# Side-chain replacements in a nanobody against NADPH oxidoreductase

The target is NADPH oxidoreductase from Hexamita inflata.

Target sequence: MKTIVVVFHPNPEQSVRNKILLDEIKKNKNVTIHMVSGPVQDVEAEKKLLNSFDRIVFQHPVYWYNVPAVGKAYMDTMLAKDGFAGKHFKVVNTTGGPKAAYGDASLLKNIWHAIGPYCGAKLEEQFIFFADDAPAAAAQLAAQLAK

Starting nanobody, numbered sequentially along the chain: QVQLVETGGGLVQPGGSLRLSCTASGFTFSDHSMNWVRQAPGKGLEWLSGIYWDGDITYYADSVKGRFTISRDNAKNTLYLQMNSLQPDDTAVYFCAKLPPNIISFGGYLELLDYWGQGTQVTVSS

Structure prediction before any mutation:
Amino acid sequence: MKTIVVVFHPNPEQSVRNKILLDEIKKNKNVTIHMVSGPVQDVEAEKKLLNSFDRIVFQHPVYWYNVPAVGKAYMDTMLAKDGFAGKHFKVVNTTGGPKAAYGDASLLKNIWHAIGPYCGAKLEEQFIFFADDAPAAAAQLAAQLAK
Amino acid sequence: QVQLVETGGGLVQPGGSLRLSCTASGFTFSDHSMNWVRQAPGKGLEWLSGIYWDGDITYYADSVKGRFTISRDNAKNTLYLQMNSLQPDDTAVYFCAKLPPNIISFGGYLELLDYWGQGTQVTVSS
Repeated sequence: MKTIVVVFHPNPEQSVRNKILLDEIKKNKNVTIHMVSGPVQDVEAEKKLLNSFDRIVFQHPVYWYNVPAVGKAYMDTMLAKDGFAGKHFKVVNTTGGPKAAYGDASLLKNIWHAIGPYCGAKLEEQFIFFADDAPAAAAQLAAQLAK
Repeated sequence: QVQLVETGGGLVQPGGSLRLSCTASGFTFSDHSMNWVRQAPGKGLEWLSGIYWDGDITYYADSVKGRFTISRDNAKNTLYLQMNSLQPDDTAVYFCAKLPPNIISFGGYLELLDYWGQGTQVTVSS
């Protein structure tokens, strides 16, 4: 499945956890990593880019149980009702806290259960890389994206 | 072996124009997003512009938006930077640099650029 990983991180070089994930998944030639650092300058070109992939992965740190500001801006610009019919959505998170701090992680997942279907996308199981997960757990994400 | 060779630098008067070229070899050029970066005397590296592997999507730093145009000719393995309305502050060594395959970077995460050309000097003066 041809996959684009859209990375919403205001300071990606300062995130060890994000780098661990990216280093693992970039080994797969079917995965394109798209680093978003600011506003979308050309919405039509960005739509063309996203439309060339089968799976769109939104990868971000959890800030206040949500996306960073750069991620929210991208979502406000690029997401649309029924705009992703036939596409797969997947969400990949890194957390600053241990798994125990998030319970069953429903607060991180529930919004995407609404967003995915509203956009006409099939929502895949969310991957959360908690602060206390071993670095080797990144291989699970790579295996999921290999499908 | 990967090679990137910049040409087209030189001396130009304020308000003038130059077109830089970057000829690529040793890799499949059409599989890689490309970037222009400059270094002014005594300054750090400044990312200027990026272009996707197929040429359809371009990005610019605010400092050059509207004056510079990035383009590529994948049949000729060549990256271009058209520079208009040049000012003395544009004086720098200009580098082309490649991303690994399957990486797109907006806004210049320079550590992702795995191979760089030798650079070409652009001087904007009297």

All structures and effects described here are computed, not measured, and come from evaluating the interface of each predicted complex.

## 1. G107K

Replacing the glycine in CDR3 with lysine, G107K, is predicted to weaken binding. The glycine only grazes target S37, and the lysine cannot be placed reliably, so its contacts offer no explanation. The starting nanobody remains the current lead.

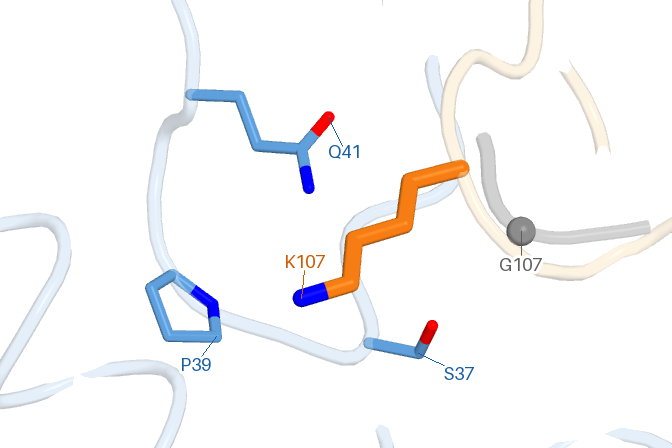
G107K beside target S37, P39 and Q41, with the old side chain gray, the new one orange and target residues blue. Throughout, dashed lines are the polar contacts of just the one model drawn; the description keeps to bonds found in a majority of the models.

## 2. I103Y

The CDR3 variant I103Y is predicted to bind more tightly and becomes the current lead. Isoleucine hardly reaches target K26 and I33, whereas tyrosine rests against both and against M35, suggesting that the larger ring fills this surface better. Elsewhere, binder K65 gains a salt bridge with target D42, and binder Y109 a hydrogen bond to target E13.

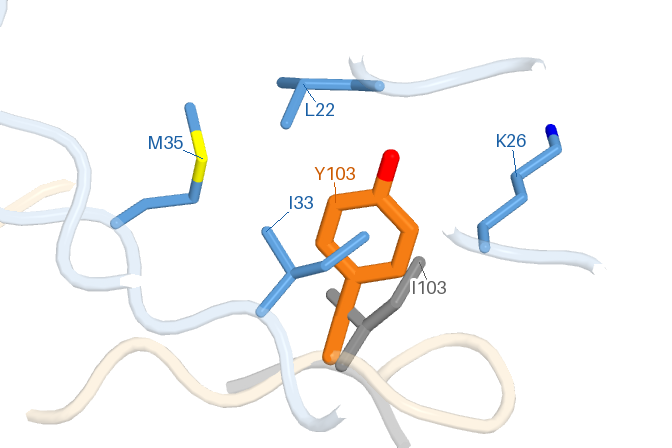
I103Y with target L22, K26, I33 and M35.

## 3. I104V

I104V, in CDR3, leaves predicted binding about the same, so the lead keeps isoleucine. Valine still meets target T32 and H34 but loses L49, and trades a backbone hydrogen bond with target M35 for one to H34. Binder Y103 and Y109 also lose some packing. The position seems to tolerate a smaller branched side chain.

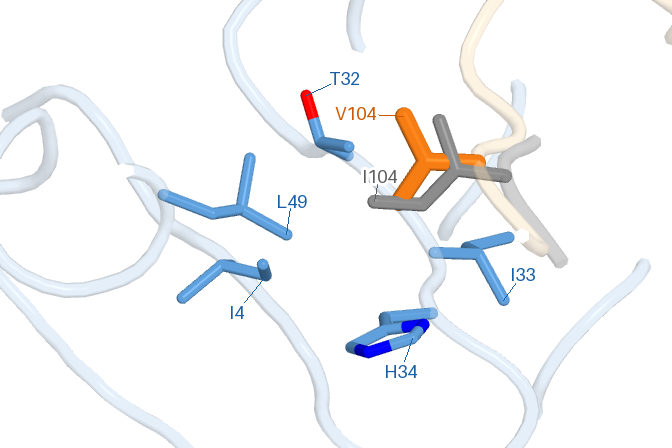
I104V with target T32, I33, H34 and L49.

## 4. Y52H

The calculation disfavors Y52H, in CDR2. Tyrosine hydrogen-bonds to target T32 and lies against L49, while histidine holds no lasting contact. Its smaller, more polar ring is probably a poor partner for the leucine.

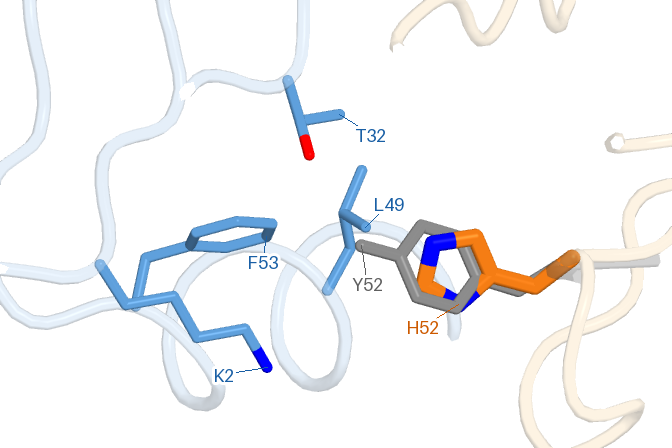
Y52H with target T32, L49 and F53.

## 5. G107E

The G107E variant is predicted to bind more weakly. Glycine only brushes target Q41, whereas glutamate sits against target V36 and forms hydrogen bonds with the S37 backbone and Q41. These added contacts do not explain the loss. Since both charges are disfavored here, the loop may need glycine's small size or flexibility.

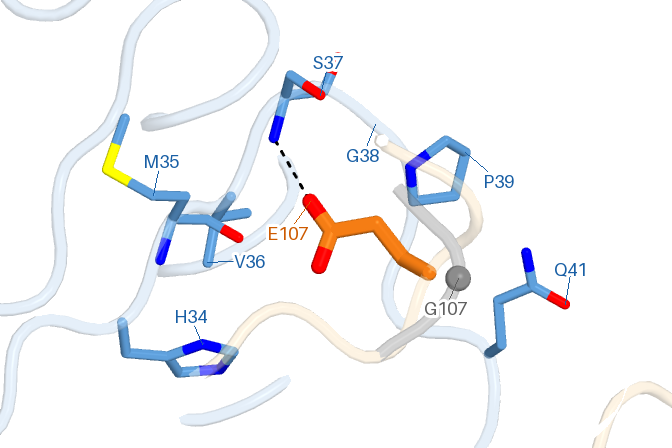
G107E with target V36, S37 and Q41.

## 6. Y59N

Y59N, in CDR2, is predicted to weaken binding. Tyrosine spans target D42, A45 and E46 and hydrogen-bonds to E46. Asparagine, apparently too short for either role, only skims D42 and A45. Binder Y109 also loses its contacts with target E13 while gaining one with S37.

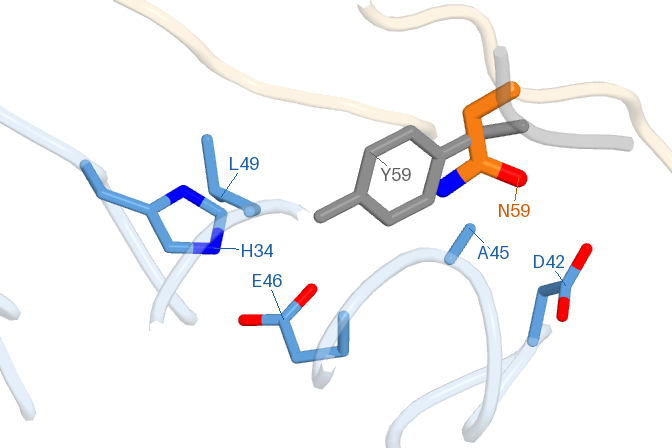
Y59N with target D42, A45 and E46.

## 7. I57T

The CDR2 replacement I57T is disfavored by the calculation. Isoleucine nestles against K48 and L49 on a target helix, but threonine makes only faint contact with A45, probably because it offers less nonpolar surface. Binder Y109 shifts its packing from target E13 to S37.

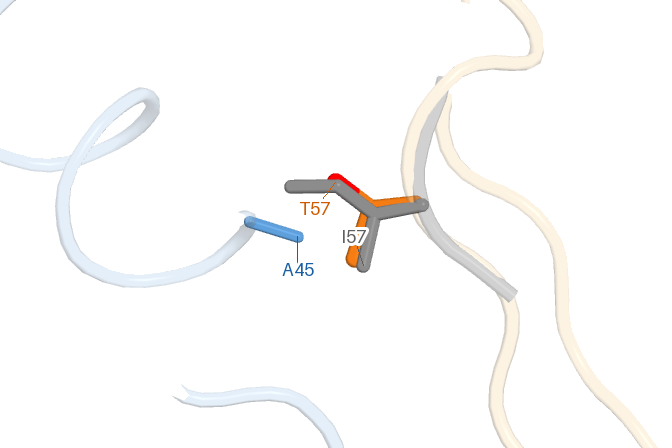
I57T near target A45, with the old binder superimposed on the new pose.

## 8. D56S

D56S, in CDR2, is predicted to strengthen binding and joins I103Y in the current lead. Both residues hydrogen-bond to target K48 through their backbone, so the contacts leave the gain unexplained. One possibility is that neutral serine sheds water more easily than aspartate as the complex forms.

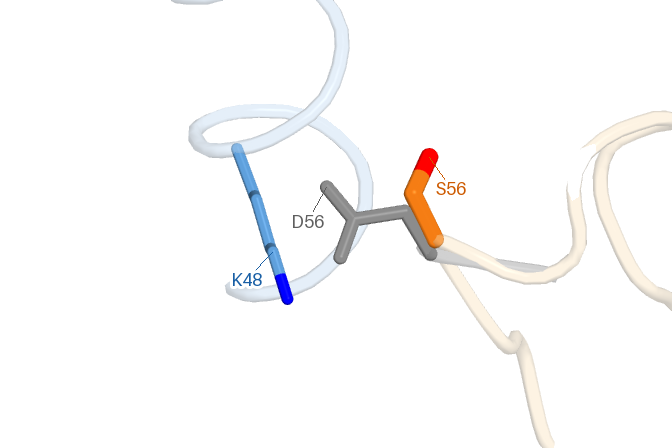
D56S beside target K48.

## 9. I57Y

With I57Y, the nanobody is predicted to bind far more weakly. Tyrosine keeps contact with target K48 and L49 and adds packing and a hydrogen bond at S52. However, it gives up target A45, and binder S56 loses its hydrogen bond to K48. The bulky ring may keep CDR2 from settling against the helix.

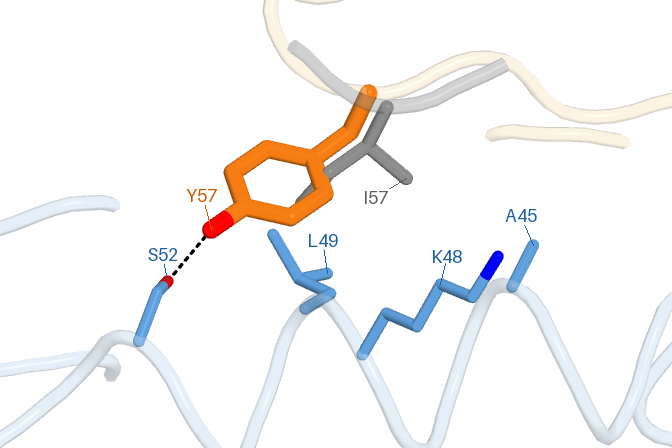
I57Y with target A45, K48, L49 and S52.

## 10. Y109N

The calculation disfavors Y109N, in CDR3. Tyrosine covers target P12, E13 and M35 and hydrogen-bonds to E13, while asparagine has only glancing contact with P12 and S37. As at binder position 59, a short amide seems unable to replace a broad ring with a polar tip.

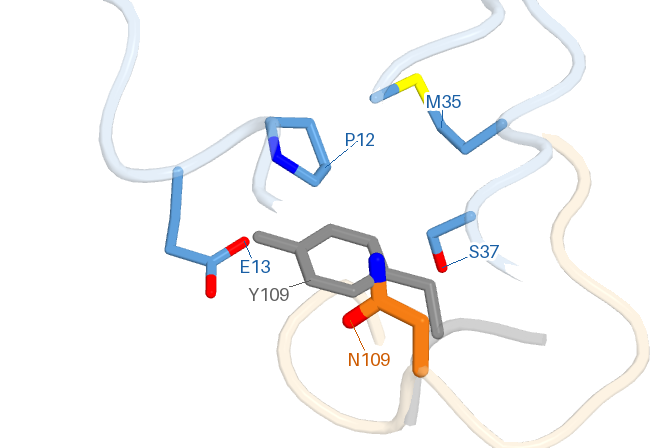
Y109N with target P12, E13, M35 and S37.

## 11. I57N

I57N is predicted to weaken binding greatly. Isoleucine's fit against target A45, K48 and L49 dwindles to light contact with the latter two, and binder Y59 and Y60 lose contacts with target D42. Asparagine is close to isoleucine in size, so polarity is the likely problem. Together with threonine and tyrosine, it suggests that this site needs both nonpolar character and moderate bulk.

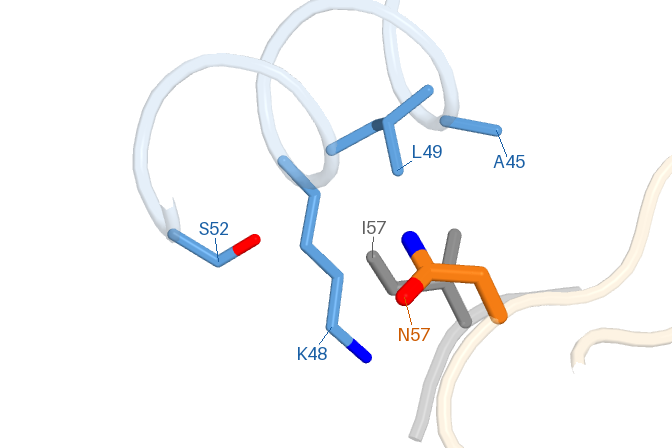
I57N with target A45, K48 and L49.

## 12. Y103I

Y103I restores the starting residue and is predicted to bind more weakly, so tyrosine stays. Isoleucine loses target M35 and scarcely meets K26 and I33, consistent with a need for the ring's reach. Farther away, binder W53 loses contact with target T32, as do binder Y59 and Y60 with target D42.

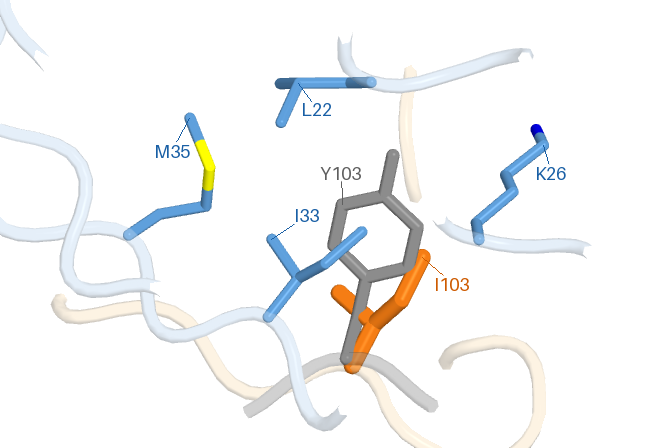
Y103I with target L22, K26, I33 and M35.

## 13. N102E

The CDR3 replacement N102E is strongly disfavored by the calculation. Asparagine hydrogen-bonds to the target backbone at K26, N28 and V31, leans on K29, and pairs backbone to backbone with I33. Glutamate's placement is uncertain, but a charged carboxylate cannot donate hydrogen bonds as an amide does, which plausibly breaks this network.

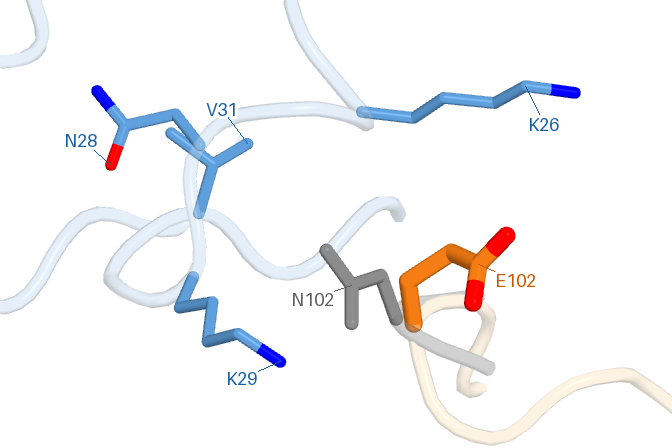
N102E with target K26, N28, K29 and V31.

## 14. Y52F

Y52F is favored by the calculation and enters the current lead alongside D56S/I103Y. Removing the hydroxyl turns the hydrogen bond with target T32 into a packing contact and preserves the contact with L49. Binder S105 also gains a hydrogen bond to the target M35 backbone, and binder Y109 settles against target S37. Given the histidine result, a nonpolar ring appears more useful here than a polar group.

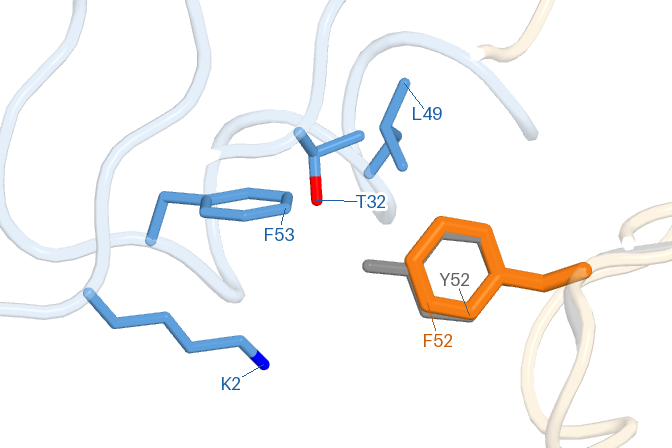
Y52F with target T32, L49 and F53.

## 15. S105I

The CDR3 variant S105I is predicted to bind much more weakly. Serine hydrogen-bonds to the backbone of target M35, while isoleucine lacks a hydroxyl and finds no stable contact. In the binder framework, W47 and Y60 lose their contacts with target Q41 and D42, respectively. Binder Y59 gains a hydrogen bond to the target E46 backbone, but this apparently does not compensate.

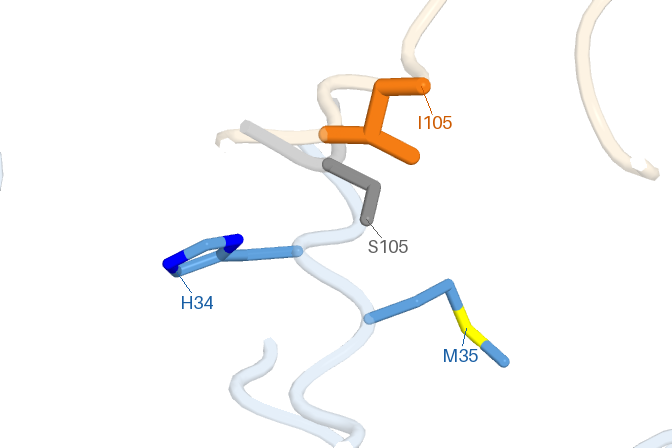
S105I with target H34 and M35.

## 16. Y103I

Y103I, now made in the lead containing F52, is predicted to weaken binding sharply. Of tyrosine's target partners K26, I33 and M35, isoleucine retains only I33. Hydrogen bonds from binder Y60, S105 and Y109 to target D42, M35 and E13, respectively, also disappear, suggesting that the ring helps position the wider interface.

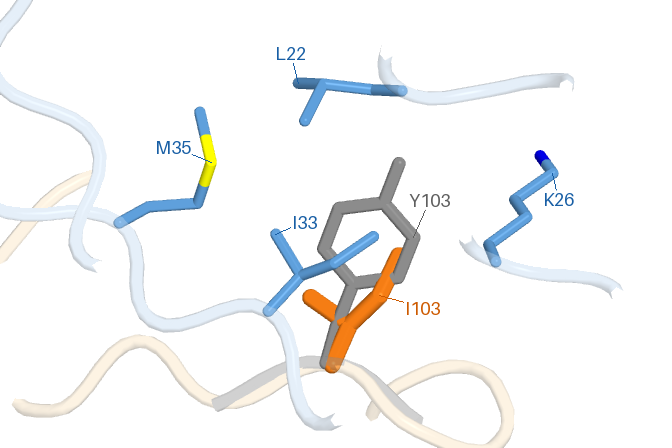
Y103I among target L22, K26, I33 and M35.

## The final design and what the target wants

The best variant overall is Y52F/D56S/I103Y. It is predicted to bind far more tightly than the starting nanobody, with moderate confidence in the modelled interface.

Final sequence: QVQLVETGGGLVQPGGSLRLSCTASGFTFSDHSMNWVRQAPGKGLEWLSGIFWDGSITYYADSVKGRFTISRDNAKNTLYLQMNSLQPDDTAVYFCAKLPPNYISFGGYLELLDYWGQGTQVTVSS

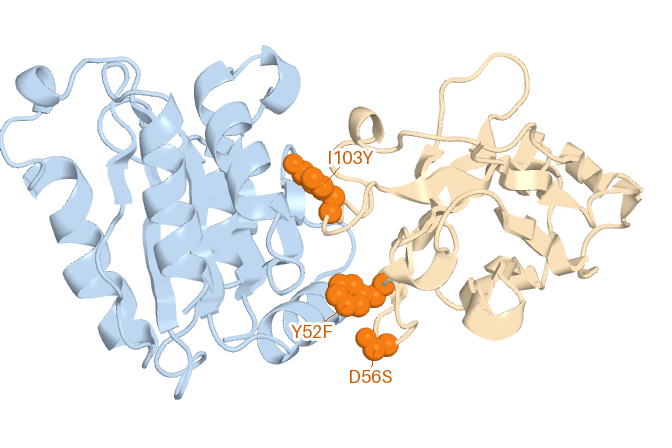
The whole final complex, with the target pale blue, the binder pale orange and the Y52F/D56S/I103Y side chains as orange spheres.

The predictions favor a CDR3 that runs along the target strand from V31 to M35. On the binder, this calls for small polar side chains at N102 and S105 to hydrogen-bond with the target backbone, and tyrosines at 103 and 109 to cover the surface around target M35. Position 104 accepts isoleucine or valine, and glycine is preferred at 107.

In CDR2, which faces the target helix around A45 to L49, the calculation favors a nonpolar ring at 52, serine over aspartate at 56, a medium-sized hydrophobic side chain at 57, and a tyrosine at 59 that reaches target E46.

The predictions argue against lysine or glutamate at binder position 107, histidine at 52, and smaller replacements for the tyrosines at 59, 103 and 109. They also weigh heavily against glutamate at 102, isoleucine at 105, and asparagine or tyrosine at 57. New contacts alone do not ensure a predicted gain, so each replacement is best judged together with what it does to the rest of the interface.